# Tuning a Nanobody Against a Nucleotidyl Transferase Domain Protein

The target is a bacterial polymerase nucleotidyl transferase domain-containing protein, possibly only one domain of it. The binder is a nanobody. Residues are numbered sequentially along each chain as shown.

Target sequence: MSKKEIEKILRRNKAILKKYKVSKVGIFGSFATGKTKKKSDVDLLVEFEDVIDLFDFVHLTDEIQKVLKVKVDLSTPDAIKPYIKPMILREVEWIEGL

Starting nanobody sequence: QVQLVESGGGLVQAGGSLTLSCVASGRTDSIKVMGWFRQAPGKEREFVAAILWSVGITNYADSVKGRFTISRDDAKNTVYLQMNSLKPEETAVYYCAAGRDVRYFRLPSGVDYWGQGTQVTVSS

Every structure here, and every gain, loss or absence of change in binding, is a computed estimate and not a laboratory measurement.

## I51L and V102Y

The first mutant changes two binder residues. I51, in CDR2, only grazes the target's L54, while V102, in CDR3, sits against the target's L54, F55 and V58. The edits put leucine at 51 and tyrosine at 102. Together they are predicted to diminish binding, and the working design stays as it is. The model finds no reliable placement for the mutant, so its new contacts cannot be read. Tyrosine is much bulkier than valine and may not fit the space V102 fills, though I51L could also contribute.

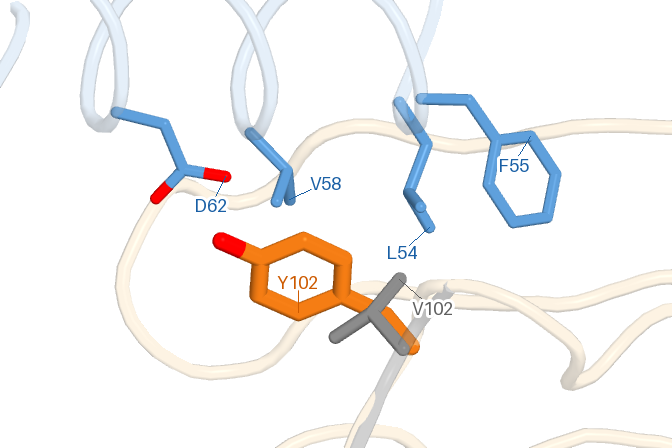
V102Y, with the old side chain in gray, the new one in orange and target residues L54, F55, V58 and D62 in blue, the mutant being laid onto the earlier design's pose. Only one of the repeated predictions is pictured each time, with dashes for its possible hydrogen bonds; the discussion ignores those that don't recur across predictions.

## A50L and V55P

Both edits fall in CDR2. A50 makes only slight contact with the target's L54, and V55 nestles against F57 and A79, two residues in target helices. A50L enlarges the first side chain; V55P swaps the second for proline. The modelled interface deteriorates, and neither edit is kept. No dependable pose emerges. Proline is rigid and may disturb the loop, but the pair leaves the blame unassigned.

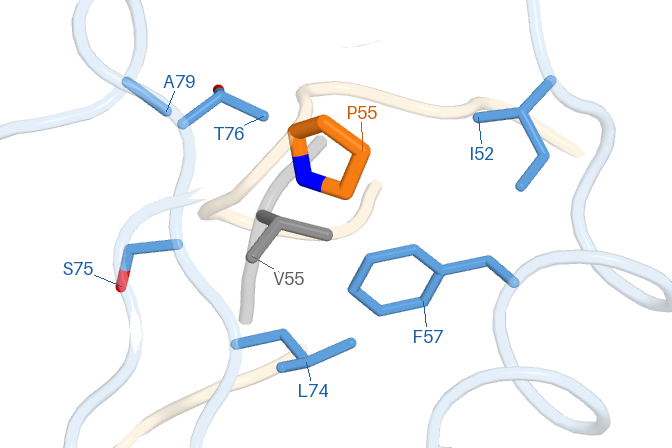
V55P beside target residues I52, F57, L74, S75, T76 and A79.

## A50V and N59L

A50 is edited again, now to valine, alongside N59, another CDR2 residue. N59 hydrogen-bonds to the target's D53 and lies against F55. N59L replaces its polar side chain with a greasy one of similar size. The mutant is computed to be strongly unfavorable, and the working design is unchanged. Its binding mode is unresolved. Leucine cannot form the hydrogen bond to D53, a likely part of the loss, although A50V is not ruled out.

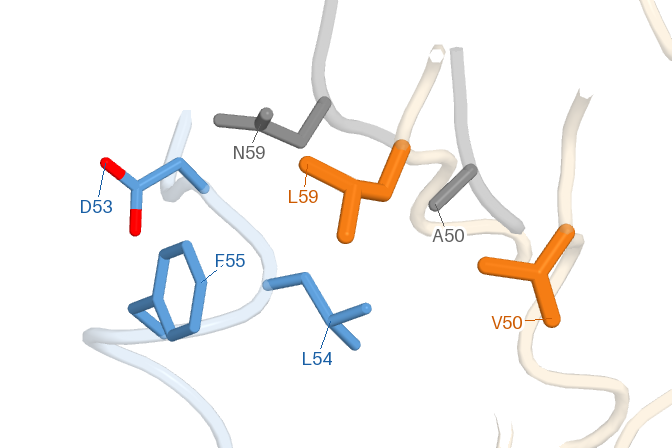
N59L and A50V near target residues D53, L54 and F55.

## R103L and R106Y

These edits move to CDR3. R103 has only fleeting contact with the target's F55 and D62; R106 lies across F55. The mutant carries leucine at 103 and tyrosine at 106. It is predicted to destabilize the complex, so both arginines stay. The computed pose is too uncertain to show what the new side chains touch. Tyrosine could in principle stack on F55, but it lacks arginine's positive charge, which may matter at 106.

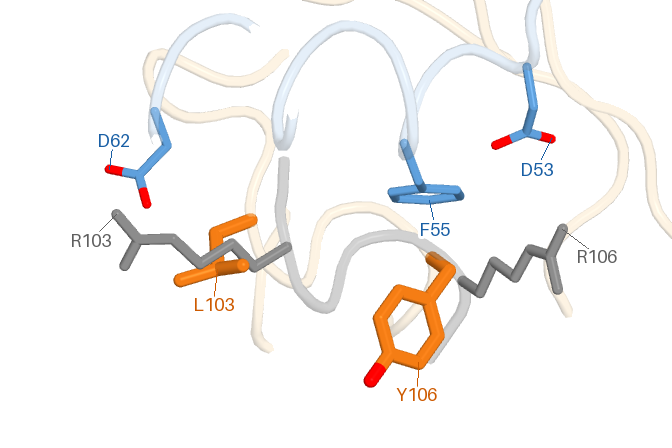
R103L and R106Y near target residues D53, F55 and D62.

## R106I

This single edit tests position 106 alone. R106 still rests on the target's F55, and isoleucine offers a shorter, uncharged, hydrophobic side chain in its place. The edit is predicted to diminish binding greatly, and R106 is retained. Again there is no trustworthy pose. Since nothing else changes, the loss belongs to this edit; the missing positive charge is a plausible reason.

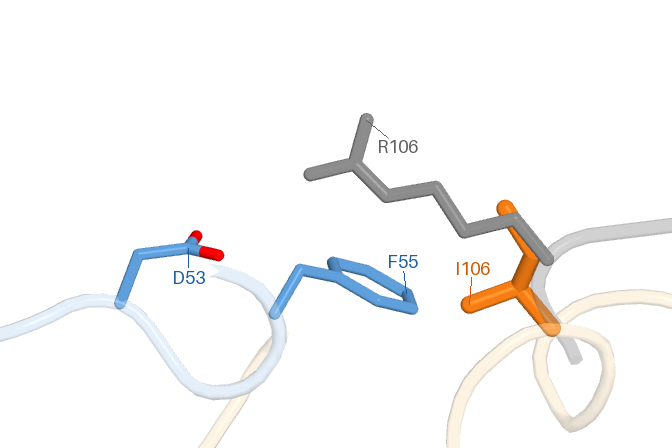
R106I near target residues D53 and F55.

## V33I and R106K

V33, in CDR1, just reaches the target's L54, and R106 covers F55. V33I adds a little hydrophobic bulk; R106K exchanges one positively charged side chain for another. The modelled interface improves, and both edits are carried into the working design. I33 now sits firmly against L54, K106 keeps the contact with F55, and N59 gains packing on D53. Extra bulk at 33 and a preserved charge at 106 fit this result, but their shares cannot be separated.

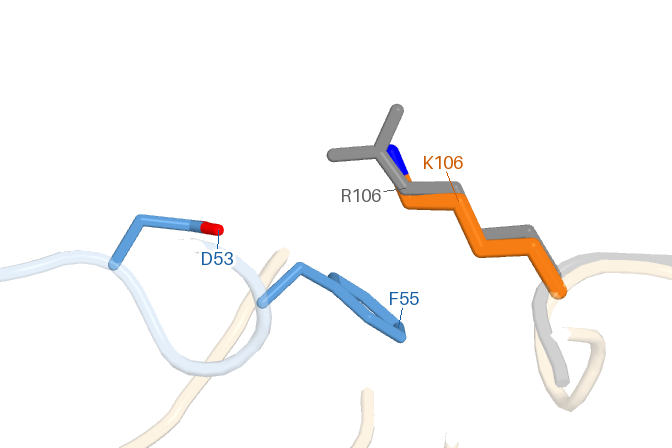
R106K near target residues D53 and F55.

## I33L and N59G

I33 now contacts the target's L54, while N59 hydrogen-bonds to D53 and packs on both D53 and F55. I33L keeps a hydrophobic side chain of the same size; N59G removes a side chain altogether. The computed effect is essentially neutral, and the working design stays put. L33 still covers L54, but G59 has only faint contact with D53, L54 and F55. The binder's F47 gains packing on F55, while L52 loses V58 and V102 loses F55. The new F47 contact may offset some of what is lost.

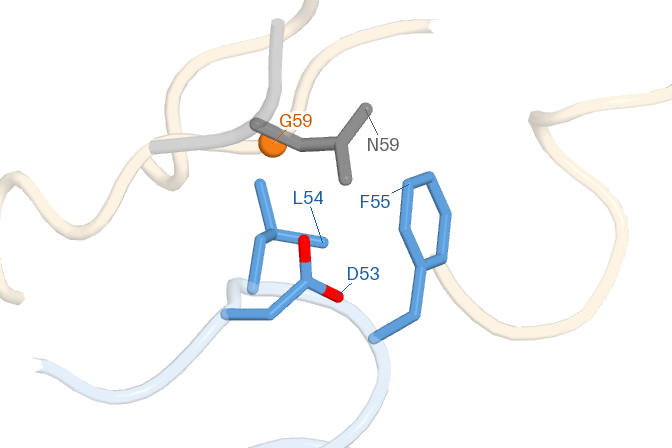
N59G near target residues D53, L54 and F55.

## I57L

I57, in CDR2, packs against I52, L54 and F57 of the target, a wholly hydrophobic patch. The edit to leucine keeps the size and greasiness but changes the branching. It is computed to be favorable, and L57 joins the working design. L57 touches the same three residues, while N59 gains packing on L54 and gives up its packing on D53. A slightly better shape match is the likeliest reason, since the list of contacts at 57 is unchanged.

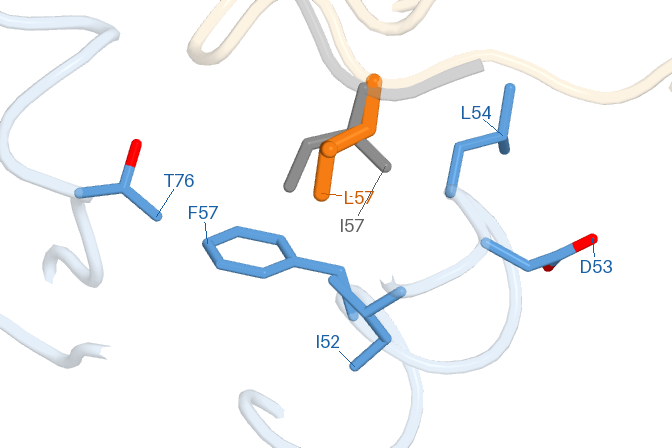
I57L near target residues I52, D53, L54, F57 and T76.

## V55A and K106Q

V55 still fills the space beside the target's F57 and A79, and K106 rests on F55. V55A trims the first side chain; K106Q replaces the second with a polar but uncharged one. The complex is predicted to be severely destabilized, and the working design keeps V55 and K106. The mutant's contacts remain undefined. Alanine offers less hydrophobic surface and glutamine no charge, so either edit, or both, could be at fault.

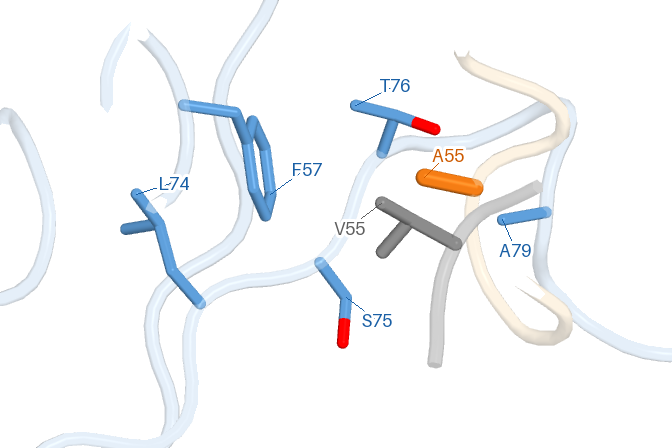
V55A near target residues F57, L74, S75, T76 and A79.

## L52V and T58K

L52, in CDR2, packs on the target's L54, F57 and V58. Nearby, T58 forms a hydrogen bond with L54, backbone to backbone. The mutant has valine at 52 and lysine at 58. The modelled interface deteriorates sharply, and neither edit is carried forward. The binder shifts: V52 keeps only F57, K58 has no steady partner, and packing by I33, V55 and N59 is reduced. In return, K32 forms a salt bridge with D73, and the S54 side chain hydrogen-bonds to the backbone of L74 and packs on S75. Valine's smaller size may weaken the hydrophobic contact, and the new polar contacts do not appear to compensate.

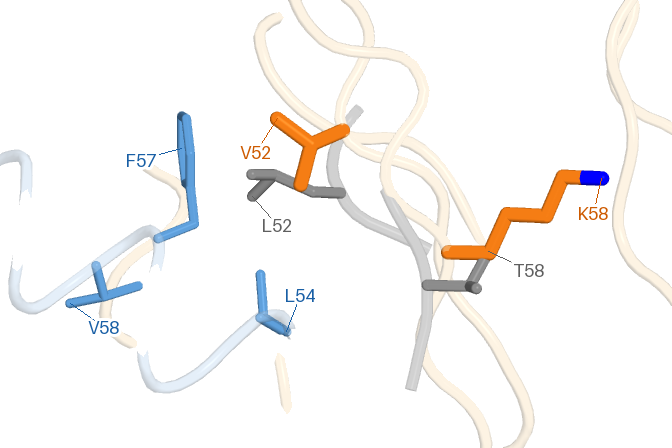
L52V and T58K near target residues L54, F57 and V58.

## V55W

V55 is edited alone here. The small side chain lies against the target's F57 and A79, and tryptophan would put a large aromatic ring there. The edit is computed to be highly unfavorable, and V55 stays. No settled pose is available. Tryptophan is probably too large for the space valine occupies, despite being hydrophobic.

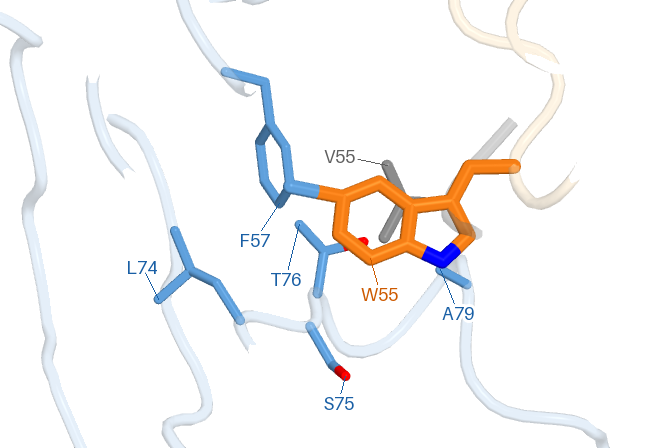
V55W near target residues F57, L74, S75, T76 and A79.

## R103S and Y104D

In the working design, R103 forms a salt bridge with the target's D62, while its CDR3 neighbor Y104 has no steady contact. R103S gives up the charge; Y104D introduces a negative one. The mutant is predicted to boost binding, and both edits enter the working design. Neither S103 nor D104 holds a steady contact with the target. The contacts therefore do not explain the gain; they show only that the salt bridge is dispensable in this pairing.

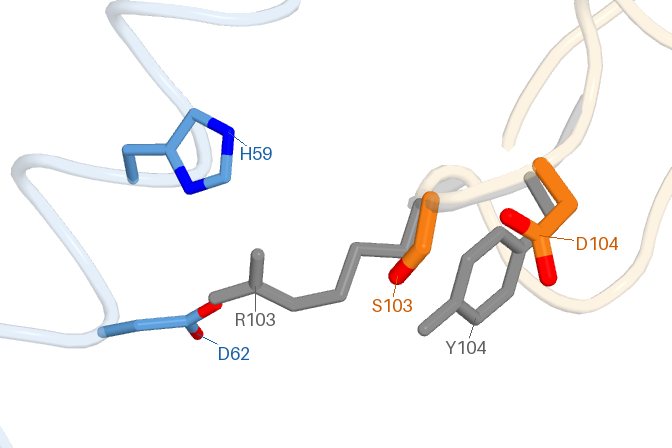
R103S and Y104D near target residues H59 and D62.

## L57T

L57 covers the target's I52, L54 and F57. Threonine is smaller and partly polar. The edit is predicted to diminish binding, and L57 remains. T57 still packs on L54 and F57 but loses I52, and N59 loses its packing on L54. Reduced hydrophobic surface is a natural explanation, and with one edit the effect belongs to position 57.

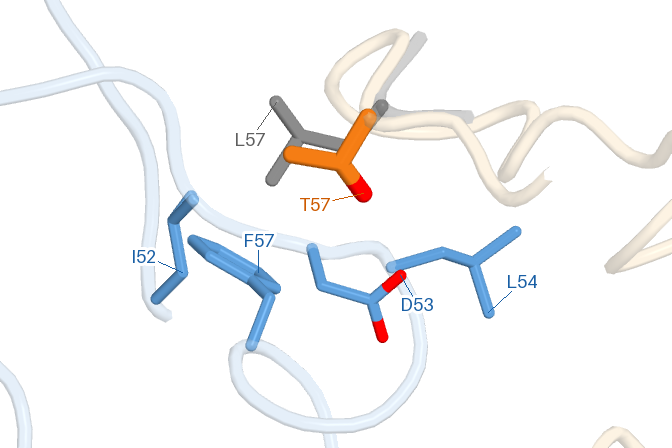
L57T near target residues I52, D53, L54 and F57.

## V55M and N59D

V55 contacts the target's F57 and A79; N59 hydrogen-bonds to D53 and packs on D53, L54 and F55. V55M brings a longer hydrophobic side chain, and N59D turns a neutral one into an acid. The mutant is computed to be far less favorable, and the working design is untouched. The pose cannot be relied on. Placing D59 near the target's own acidic D53 invites repulsion, but V55M may share the responsibility.

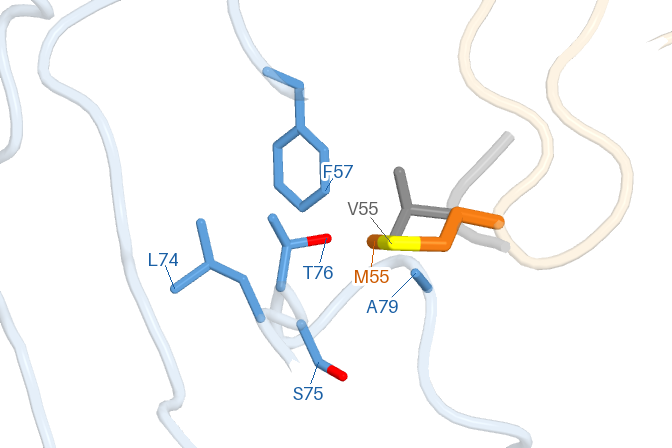
V55M near target residues F57, L74, S75, T76 and A79.

## V55A and S103R

V55A returns, now paired with S103R. V55 still packs on F57 and A79, and S103 has no steady target contact. The modelled interface worsens greatly, and both edits are dropped. A55 has only marginal contact with F57 and A79, even though R103 restores the salt bridge with D62. Alanine is likely too small to fill valine's place, and the regained charge pair does not rescue the mutant.

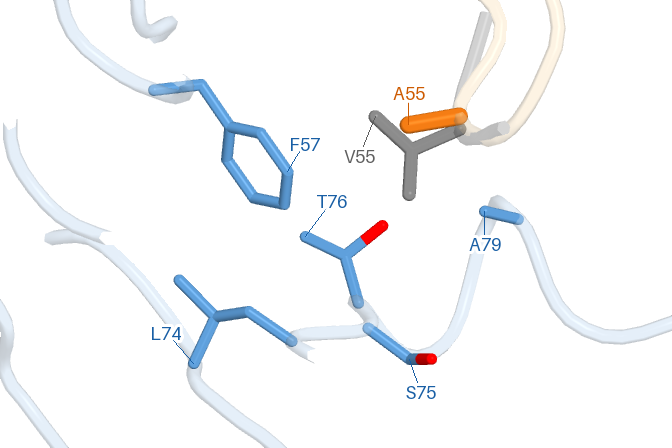
V55A near target residues F57, L74, S75, T76 and A79.

## I33R and V102I

I33 packs on the target's L54, and V102 on F55 and V58. I33R places a long, charged side chain in CDR1, while V102I adds modest bulk in CDR3. The pair is predicted to destabilize the complex badly, and the working design does not change. The mutant's arrangement is not resolved. A charge facing hydrophobic L54 is a poor match, though V102I could add to the harm.

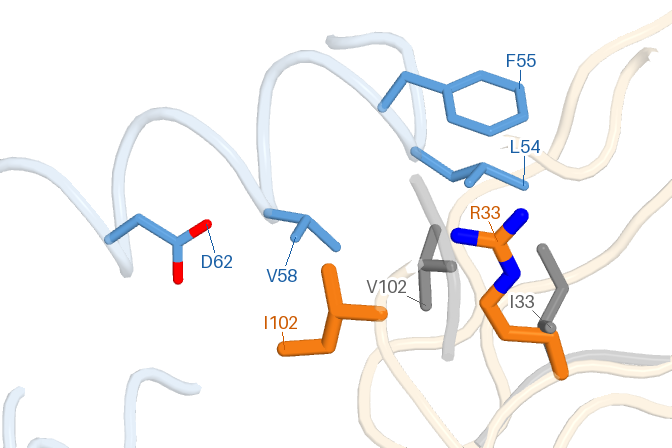
V102I and I33R near target residues L54, F55, V58 and D62, with the mutant laid onto the earlier design's pose.

## L52I and N59H

L52 packs on the target's L54, F57 and V58, and N59 keeps its hydrogen bond to D53 along with packing on D53, L54 and F55. L52I alters the branching of a hydrophobic side chain; N59H installs a larger, ring-shaped polar one. Predicted binding falls steeply, and both original residues stay. No firm contacts can be assigned. Histidine's different size and shape may not suit N59's place, but the effect of L52I is not separable.

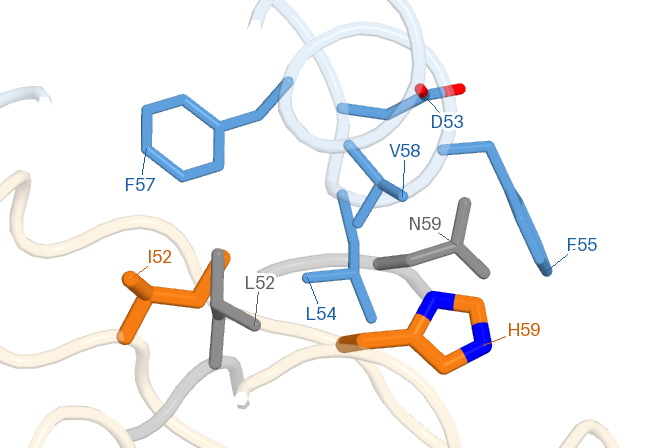
N59H and L52I near target residues D53, L54, F55, F57 and V58.

## L52R

This edit tests L52 alone, where leucine meets the target's L54, F57 and V58. Arginine is longer and positively charged. The edit is computed to be deeply unfavorable, and L52 is kept. The predicted pose is again unreliable. The probable reason is polarity: a charged group is poorly suited to three hydrophobic neighbors.

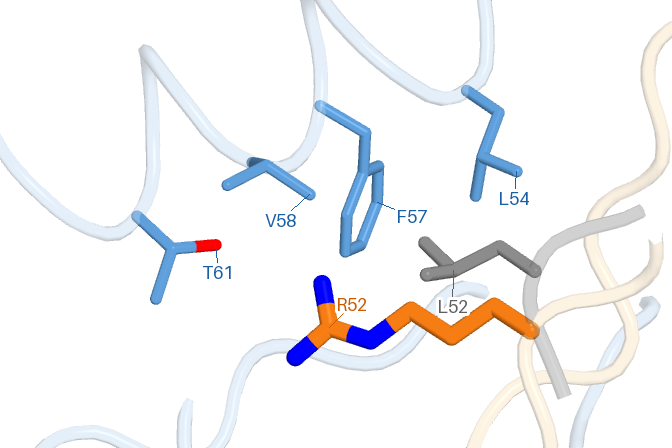
L52R near target residues L54, F57, V58 and T61.

## S54D and N59G

S54, in CDR2, lightly touches the target's A79, and N59 hydrogen-bonds to D53 while packing on D53, L54 and F55. S54D adds a negative charge; N59G again strips a side chain. The mutant is predicted to diminish binding, so neither edit is adopted. D54 still only brushes A79, G59 has weak contact with D53, L54 and F55, and F47 gains packing on F55. The lost hydrogen bond may contribute, but N59G was neutral beside I33L, so S54D or the changed background may matter too.

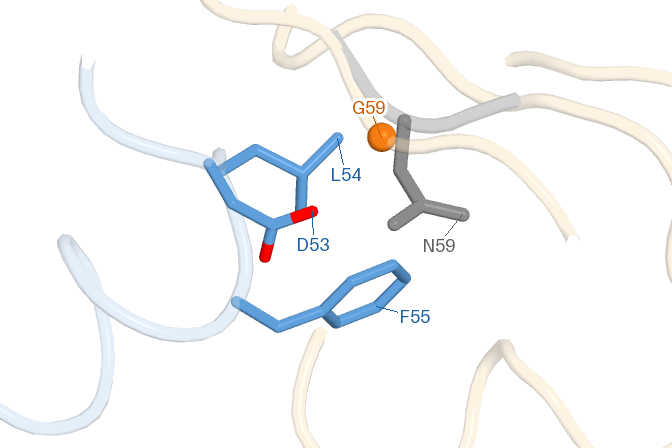
N59G near target residues D53, L54 and F55.

## The Final Design

The best design overall is the one carrying V33I, I57L, R103S, Y104D and R106K. It is predicted to bind far better than the starting nanobody, with a confidently modelled interface.

Final nanobody sequence: QVQLVESGGGLVQAGGSLTLSCVASGRTDSIKIMGWFRQAPGKEREFVAAILWSVGLTNYADSVKGRFTISRDDAKNTVYLQMNSLKPEETAVYYCAAGRDVSDFKLPSGVDYWGQGTQVTVSS

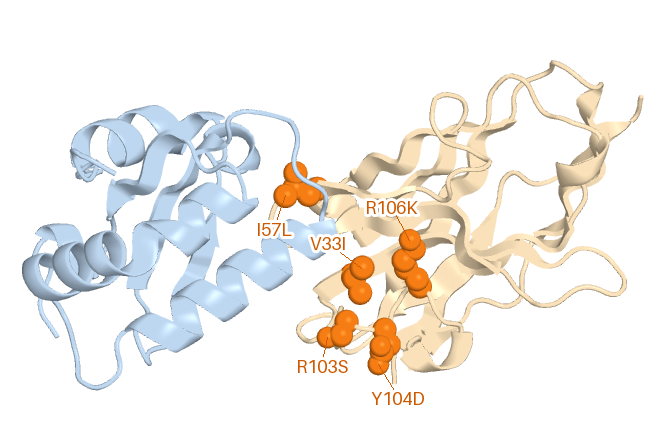
The whole final complex, with the target in pale blue, the binder in pale orange and the side chains that differ from the start as orange spheres.

## What This Target Wants From a Binder

The target presents a largely hydrophobic surface built around L54, F55, F57 and V58, with the acidic D53 at its edge. The predictions favor meeting it mainly with CDR2.

At 57, leucine is favored over isoleucine, and threonine is worse than leucine; both comparisons come from single edits. At 52, leucine is the best residue tried, and arginine alone is heavily penalized. At 55, valine appears closely matched in size: tryptophan alone fares far worse, and both mutants containing alanine do too. T58 supplies a backbone hydrogen bond to L54, but its side chain is tested only alongside L52V.

At 59, asparagine pairs with D53. Mutants with leucine, aspartate or histidine there do much worse, always with a second edit present, while glycine gives mixed results. The sensible course is to keep asparagine and treat its importance as unsettled.

In CDR1, a hydrophobic residue at 33 suits L54; isoleucine and leucine both appear in well-ranked mutants, while the arginine mutant fails in company with V102I. In CDR3, valine at 102 is the safest choice, though its alternatives are tested only in pairs. A positive charge at 106 looks valuable over F55: isoleucine alone is strongly unfavorable, and lysine is part of a favorable pair. The R103 salt bridge with D62 seems unnecessary, and S103 with D104 is favored as a pair for reasons the contacts leave open.

The predictions therefore favor well-fitted hydrophobic side chains at the center, asparagine near D53 and lysine over F55. They advise against charges facing L54, F57 and V58, and against resizing V55.